How can a small protein grip a surface where charged side chains sit among nonpolar ones, many of them on loops? It must cover the oily groups while giving new partners to the polar groups it takes away from water. That is the problem posed by Immunity protein 26 of a polymorphic toxin system from Alphaproteobacteria.

The target sequence, possibly one domain of the protein: MSGKGNSGVWPVLKPPARRRRIPGQIVEIALGQGKKSYARVLKEPLFAFYDKIFDASDNPNTENVVQLPIAFKINVMNSSVTSGRWHIIGRIDLTPDLEKVPSFCKQDIVTGELFIYQEVPELAPDYERPATAEECKGLEAAAVWDAEHVEDRLRDHFAGQPNEWVEQLRPRF

The starting minibinder, 71 residues long: MSDEEKALEFAKEKSKELNKEGYELEEIEPVTDWNGDMVAVIIFEHKETGKELQIRYYPKKDKYSIQQVIR

Folding the sequences together gives this model.
């Protein structure tokens, strides 16, 4: 099981996926129980999730979908798109507001120390700086979600229920 | 050394460190940052718990960040 420690066998870069993640793409997300919702591919690895649930039989056009309010923006594994789990239904260039990268709160679990995480040039390359509780108030926790847990979060959101992982990760002041 | 080679060397060295804590390398995905420079998105998975970490390594600056993965 430790073949990666063998000096003659080393990690390789993942080959390019046939299905590419491109900012501006609109994805359809099956939520089970005959329901679906939509999200927008932003700057890697960010997504925006639209605040409307649909019946699986609905076929909204992409121009109307991108006008919906956004429920939340979070970072998601690229495999959400490249694996085909979330289906690309179109692409519309991002408006300047969607090109802005939000701040996230990162909290050290041992010390409670707070940081702003934000992928902007000013904070490159590690994109972190120490922060106050006031600066972190109301921010999403810094994390990368897999598609399955985002789907759980979406189901909770549309059911008016709290999401276990959102609550577990919530910064404490 | 090329950015790809730097990223593979980084992943190799980081694997030695994280293997001691039960994590094993799962994949390295190259992506492009806002500046056109390579970023290596590196996934480690803890073999006993299934917990994952994402490391974003920036070869040009030889820096990295760690993000927890919700899985």
């Amino acid at each position: 099981m430790s073949g990666k420690g063998n000096s003659g066998v080393w990690p390789v870069l993942k080959p390019p996926a046939r299905r590419r993640r491109i900012p501006g793409q609109i994805v359809e997300i099956a939520l089970g129980q005959g329901k679906k919702s939509y999200a927008r591919v932003l700057k890697e690895p960010l997504f925006a999730f639209y605040d409307k649930i649909f019946d699986a039989s609905d076929n909204p056009n992409t121009e109307n979908v991108v006008q919906l309010p956004i429920a939340f923006k979070i970072n998601v594994m690229n495999s959400s798109v490249t694996s085909g789990r979330w289906h690309i239904i179109g692409r519309i260039d991002l408006t300047p507001d969607l090109e802005k990268v939000p701040s996230f709160c990162k909290q050290d679990i041992v010390t409670g120390e707070l940081f702003i995480y934000q992928e902007v040039p000013e904070l490159a390359p590690d994109y972190e700086r120490p922060a106050t509780a006031e600066e972190c108030k109301g921010l999403e926790a810094a994390a990368v979600w897999d598609a399955e847990h985002v789907e759980d979060r979406l189901r909770d959101h549309f059911a008016g229920q709290p999401n276990e992982w959102v609550e577990q990760l919530r910064p404490r002041f | 050394m090329s950015d790809e080679e730097k990223a593979l060397e980084f992943a190799k060295e980081k694997s030695k460190e994280l293997n001691k804590e039960g994590y094993e390398l799962e994949e390295i995905e190259p992506v492009t940052d806002w500046n056109g420079d390579m970023v290596a998105v590196i996934i480690f998975e803890h073999k006993e718990t299934g917990k994952e970490l994402q490391i974003r390594y920036y070869p040009k600056k030889d820096k990295y960040s760690i993000q927890q993965v919700i899985r």

All structures and binding effects described here are inferred by computation, not observed in experiments.

At the outset, the binder's first helix and strand lie against target residues 10 to 14, and its third strand faces target E44 and E119. Its fourth strand and tail form backbone hydrogen bonds with target V144 and D146. Each candidate is made from, and compared with, the best design so far, called the template.

What does K63H do in the fourth strand? It ranks far better and becomes the template. Lysine rests against target P125; histidine keeps that contact while also packing against and hydrogen bonding to target Y127. A compact polar ring plausibly suits this loop because it can do both jobs. Nearby, binder Y58 and S65 gain hydrogen bonds to target E119.

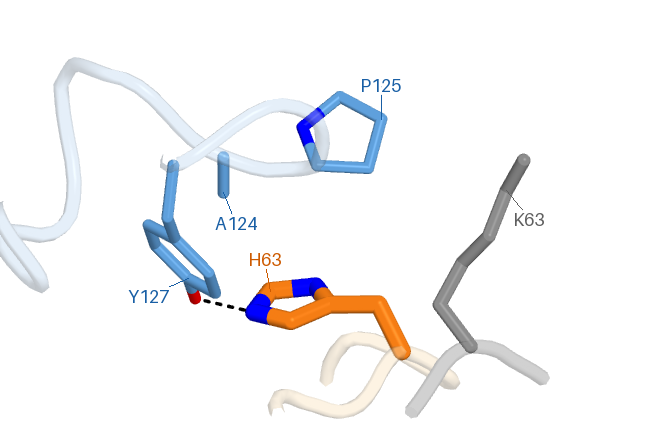
K63H beside target A124, P125 and Y127, with the old side chain gray, the new one orange and target residues blue. Throughout, dashed lines are the polar contacts of just the one model drawn; a bond that most other predictions lack is treated as absent in the text.

What follows from K12E+R71K? The pair is predicted to be advantageous and is carried forward. Helix position 12 gives up target W10 and only grazes P11, while the terminal lysine lies against target D146 as arginine did. Binder E29 regains a hydrogen bond to target N78, but the substituted residues' own contacts offer little explanation.

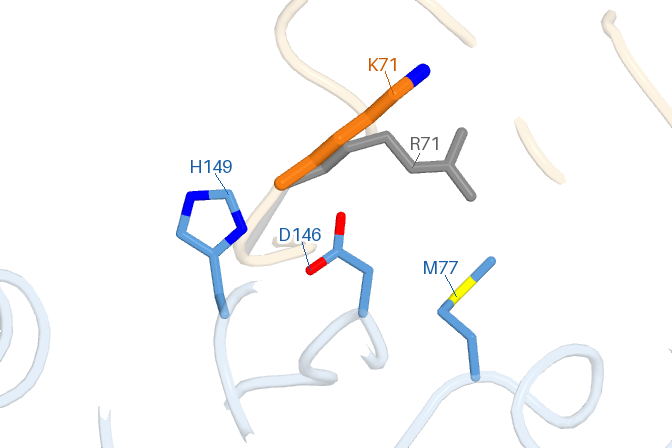
R71K with target M77, D146 and H149.

How does K16D+I28H+I70W fare? It ranks far worse, and the binder docks differently. First-strand position 28 loses target P11, L13 and its backbone bond to K14. In the tail, I70 fills a pocket lined by target A143, W145, H149, W165 and L169, whereas tryptophan lies elsewhere. Position 16 has no lasting contact either way, so suspicion falls on the two lost isoleucines.

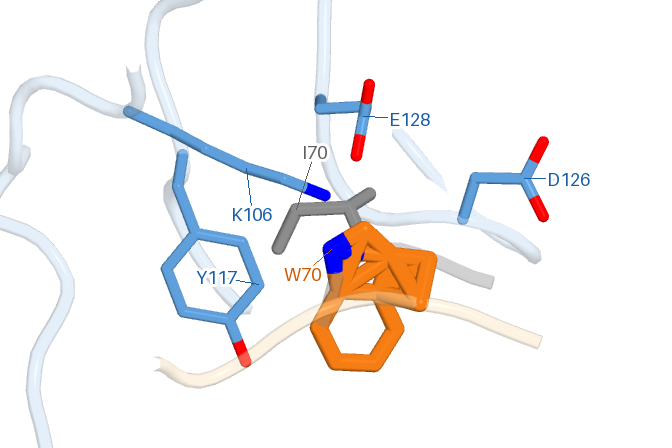
I70W near target K106, Y117 and D126, with the template overlaid on the candidate's pose.

And Y58F+I70V? This is predicted to weaken binding. Phenylalanine lacks the hydroxyl that links the third strand to target E119. Valine keeps the tail's backbone bonds but, one carbon smaller, loses target A143. Either loss could be responsible.

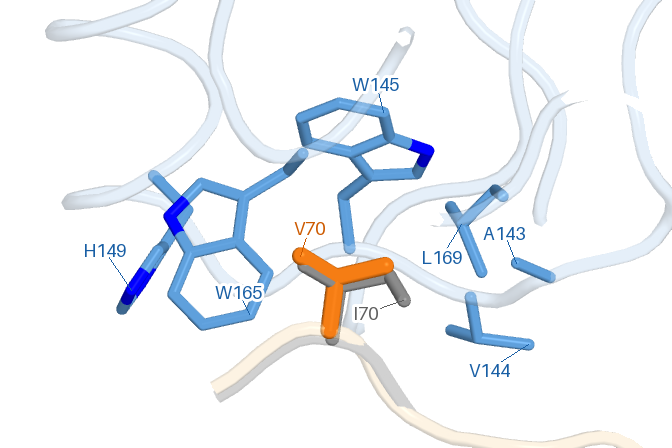
I70V among target A143, W145, H149, W165 and L169.

What happens with W34I+R56Y+K71R? The prediction is severely damaging, with a different pose. Third-strand R56 forms salt bridges with target E44 and E119, which neutral tyrosine cannot reproduce. Loop position 34 leaves target K43 and P121, both I34 and Y56 meet target I109, and the binder's terminus loses target D146.

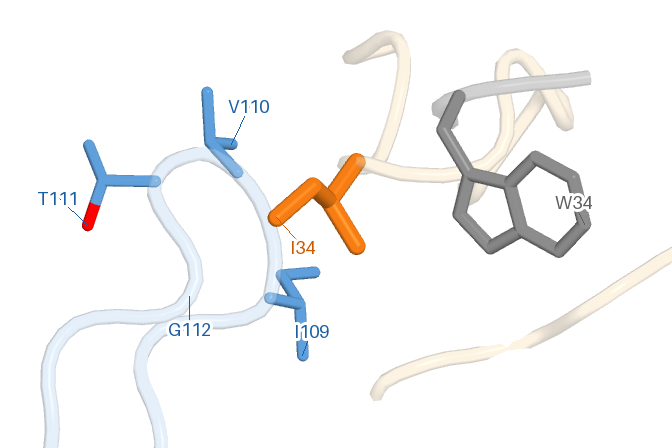
W34I near target I109 and V110, with the template overlaid on the candidate's pose.

Where does M38F+E52F+I70T rank? Far worse than the template. Neither new phenylalanine, on the second and third strands, finds a steady partner. Threonine hydrogen bonds to target H149 but loses A143, W165 and L169, suggesting that a polar bond poorly repays lost hydrophobic packing here.

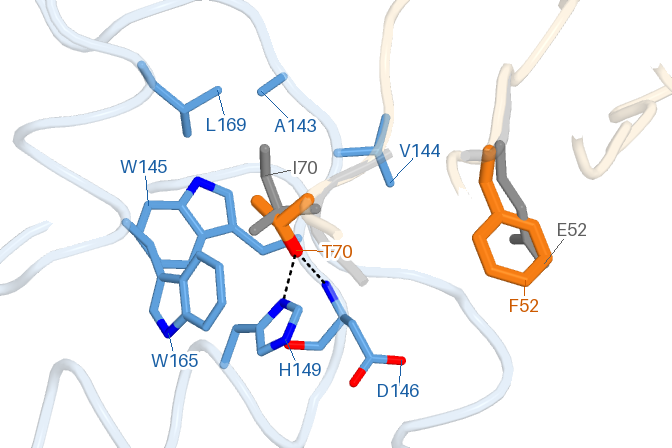
I70T and E52F with target W145, D146, H149, W165 and L169.

What should we expect of E12S+K16R+I70F? It ranks worse. The helix substitutions change little at the interface. F70 retains the backbone bonds and most of the pocket, adding target Q168, but both it and binder Q68 lose target A143. Shape may matter more than bulk in this pocket.

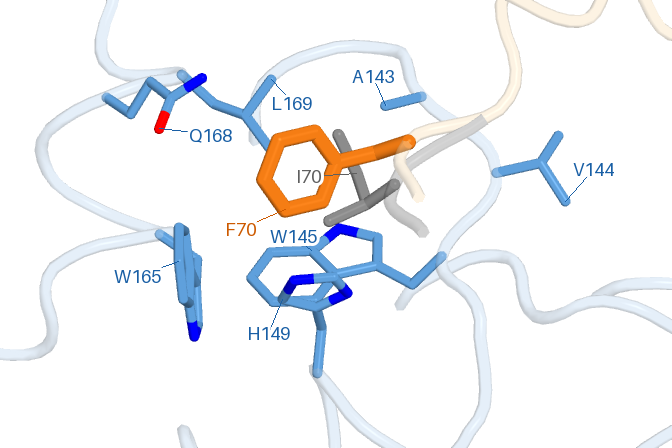
I70F among target A143, W145, W165, Q168 and L169.

How about P30L+R56Y? Predicted binding weakens greatly as the binder takes another pose. First-strand position 30 loses its light touch on target L13 and K14, and Y56 again meets target I109 in place of the two glutamates. The recurrence implicates the arginine, although neither candidate isolates it.

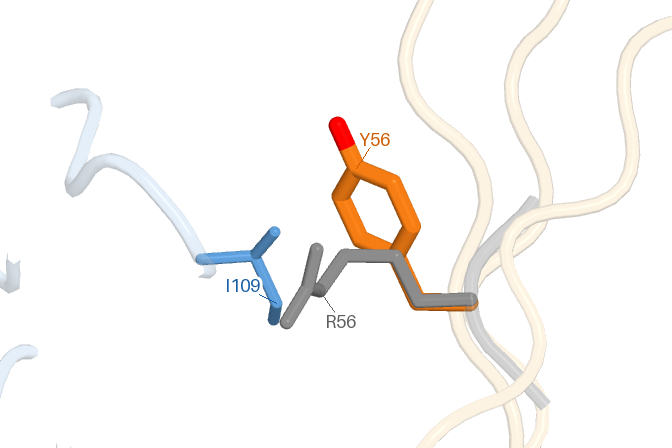
R56Y near target I109, with the template overlaid on the candidate's pose.

What comes of E4I+V41R+V69I? It ranks far worse. In the template, these positions respectively contact target L13, brush E44 and contact M77. The candidate cannot be placed reliably on the target, so there are no new contacts to interpret.

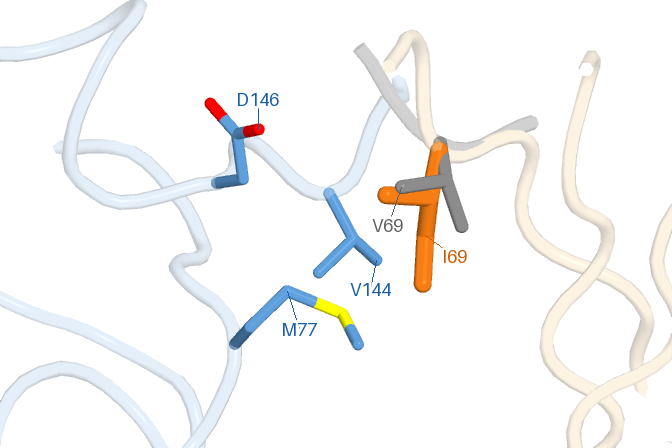
V69I near target M77, V144 and D146, with the candidate overlaid on the template's pose.

What is the effect of Q67M+K71R? It is predicted to be highly damaging, even though R71 adds a salt bridge to target D146. In the fourth strand, methionine still packs against target Y117 and V144 but loses glutamine's hydrogen bond to the backbone of target A143. Binder S65 also loses its bond to target E119, and these polar losses may outweigh the gain.

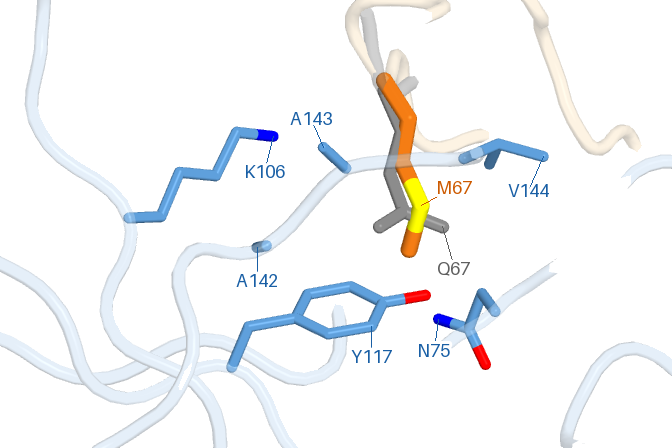
Q67M among target Y117, A143 and V144.

How does E27D+P30G+I70T compare? It ranks far worse. In the first strand, aspartate preserves the salt bridge to target K14, while glycine removes proline's backbone constraint at a marginal contact. T70 once more loses target A143, W165 and L169. Poorer pocket filling is a likely contributor, perhaps alongside added flexibility.

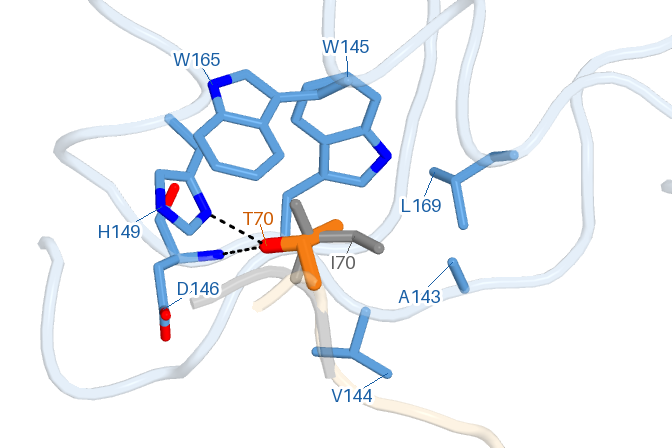
I70T among target A143, H149, W165 and L169.

What do we get from K16T+E52R+Q54R? A large predicted weakening of binding. T16 stays out of contact, while on the third strand previously unengaged position 52 bridges to target D146, and position 54, still against target V144, bridges to E44. Yet the pose shifts, and binder Y58 and S65 lose their bonds to target E119. The new salt bridges seem to come at the existing network's expense.

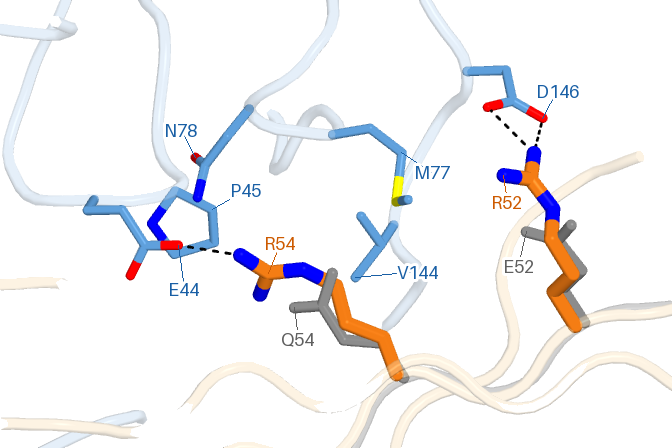
Q54R and E52R with target E44, P45, V144 and D146.

And what of L8I+W34R+V41N? It ranks better and becomes the template. On the second strand, asparagine turns a glancing contact with target E44 into a hydrogen bond. R34 trades packing against target K43 and P121 for a salt bridge with E99, and helix position 8 moves from target P11, V12 and L13 to V9 and W10. Better pairing with the target's acids may explain the gain, though no substitution can be credited alone.

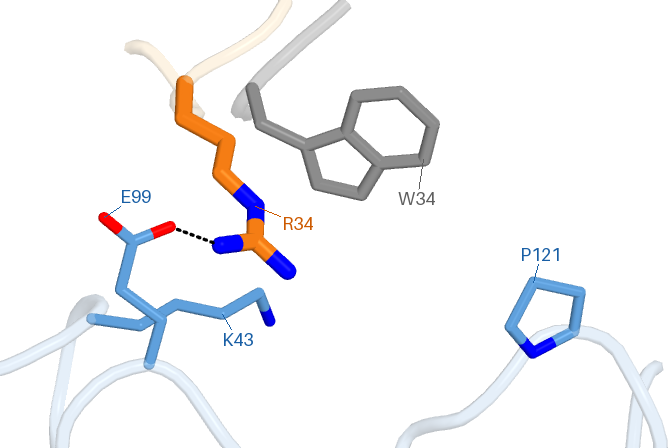
W34R with target K43, E99 and P121.

How does the design respond to I43M+R56Q+Q67M? It ranks far worse and binds in another modelled orientation. Second-strand position 43 loses target M77, and position 67 moves from target Y117 to M77. Glutamine at 56 holds neither target glutamate, again suggesting that positive charge matters there.

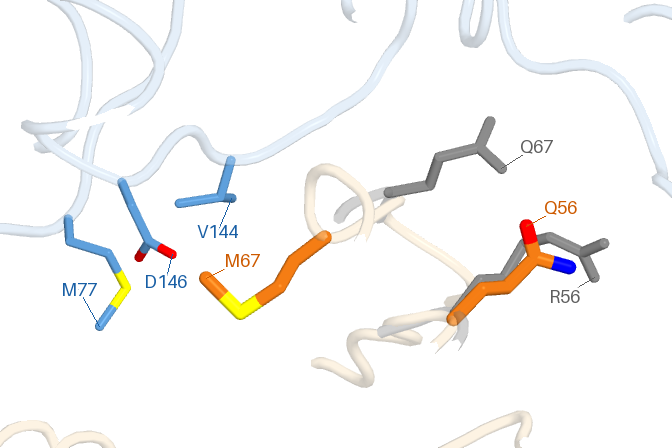
Q67M and R56Q with target M77, V144 and D146, the template overlaid on the candidate's pose.

What does E4M+N41K+K71Y bring? It is predicted to be very damaging, and the pose changes. Positions 4 and 71 lose target W10 and D146, respectively. Lysine might seem a natural partner for target E44, but it ends up against target I109. Together with V41R, this hints that long cationic side chains fit position 41 poorly.

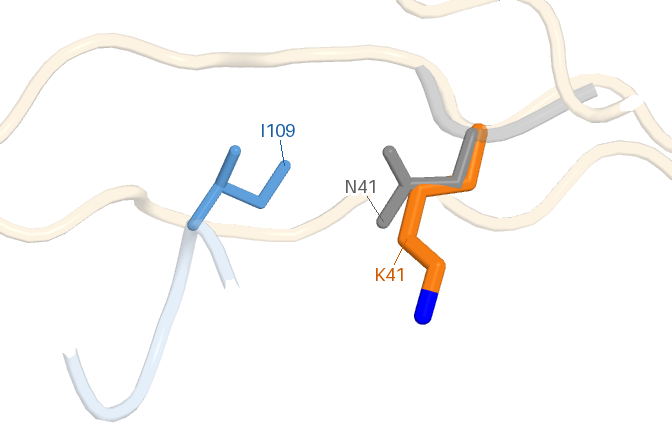
N41K near target I109, with the template overlaid on the candidate's pose.

Where does N19A+S65H+Q67F stand? It is predicted to strengthen binding and is kept. Helix position 19 remains out of contact. H65 exchanges serine's hydrogen bonds with target Y117 and E119 for bonds to E128 and the Y127 backbone, while packing against target Y117 and residues 126 to 128. F67 gives up glutamine's hydrogen bonds but adds target A142 to its contacts with Y117 and V144. Since both M67 candidates rank far worse, ring shape or the accompanying histidine may matter more than hydrophobicity alone.

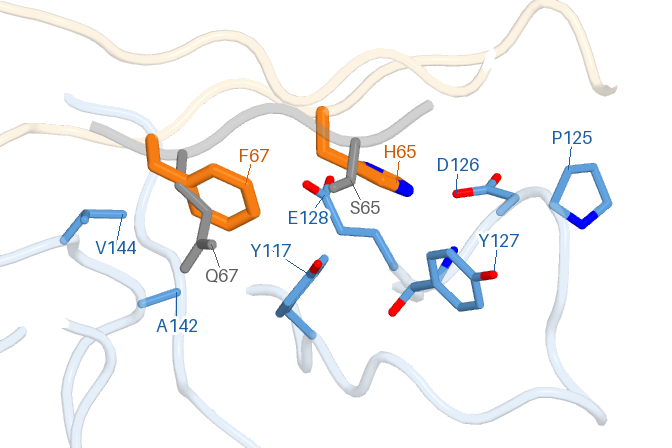
S65H and Q67F among target Y117, Y127, E128, A142 and V144.

The best design overall carries L8I+K12E+N19A+W34R+V41N+K63H+S65H+Q67F+R71K. It ranks far better than the start, and its interface is predicted with confidence.

Its sequence: MSDEEKAIEFAEEKSKELAKEGYELEEIEPVTDRNGDMVANIIFEHKETGKELQIRYYPKKDHYHIFQVIK

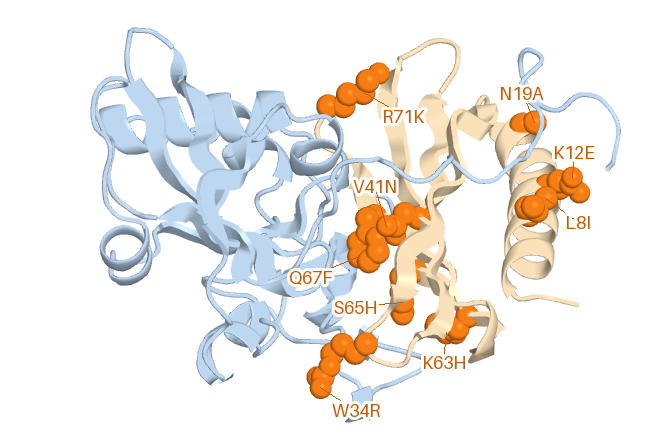
The final complex, with the target pale blue, the binder pale orange and side chains that differ from the start as orange spheres.

What, then, does this target want? The predictions favor rings along the binder's fourth strand: histidines at 63 and 65 against target residues 125 to 128, and phenylalanine at 67 against target Y117 and V144. Only H63 is supported by a lone substitution. They also favor partners for target E44 and E119, namely a cationic R56, a hydroxyl-bearing Y58 and a small polar N41. Binder I8 and I28 cover target P11 and L13, with acidic E27 beside target K14. At the tail, backbone pairing through 68 and 70 sets an isoleucine against target W145, H149, W165 and L169.

Although the evidence comes from combined substitutions, the predictions argue against smaller, polar or aromatic replacements for I70, a neutral residue at 56, long cations at 41, methionine at 67, and extra salt bridges that displace the established contacts.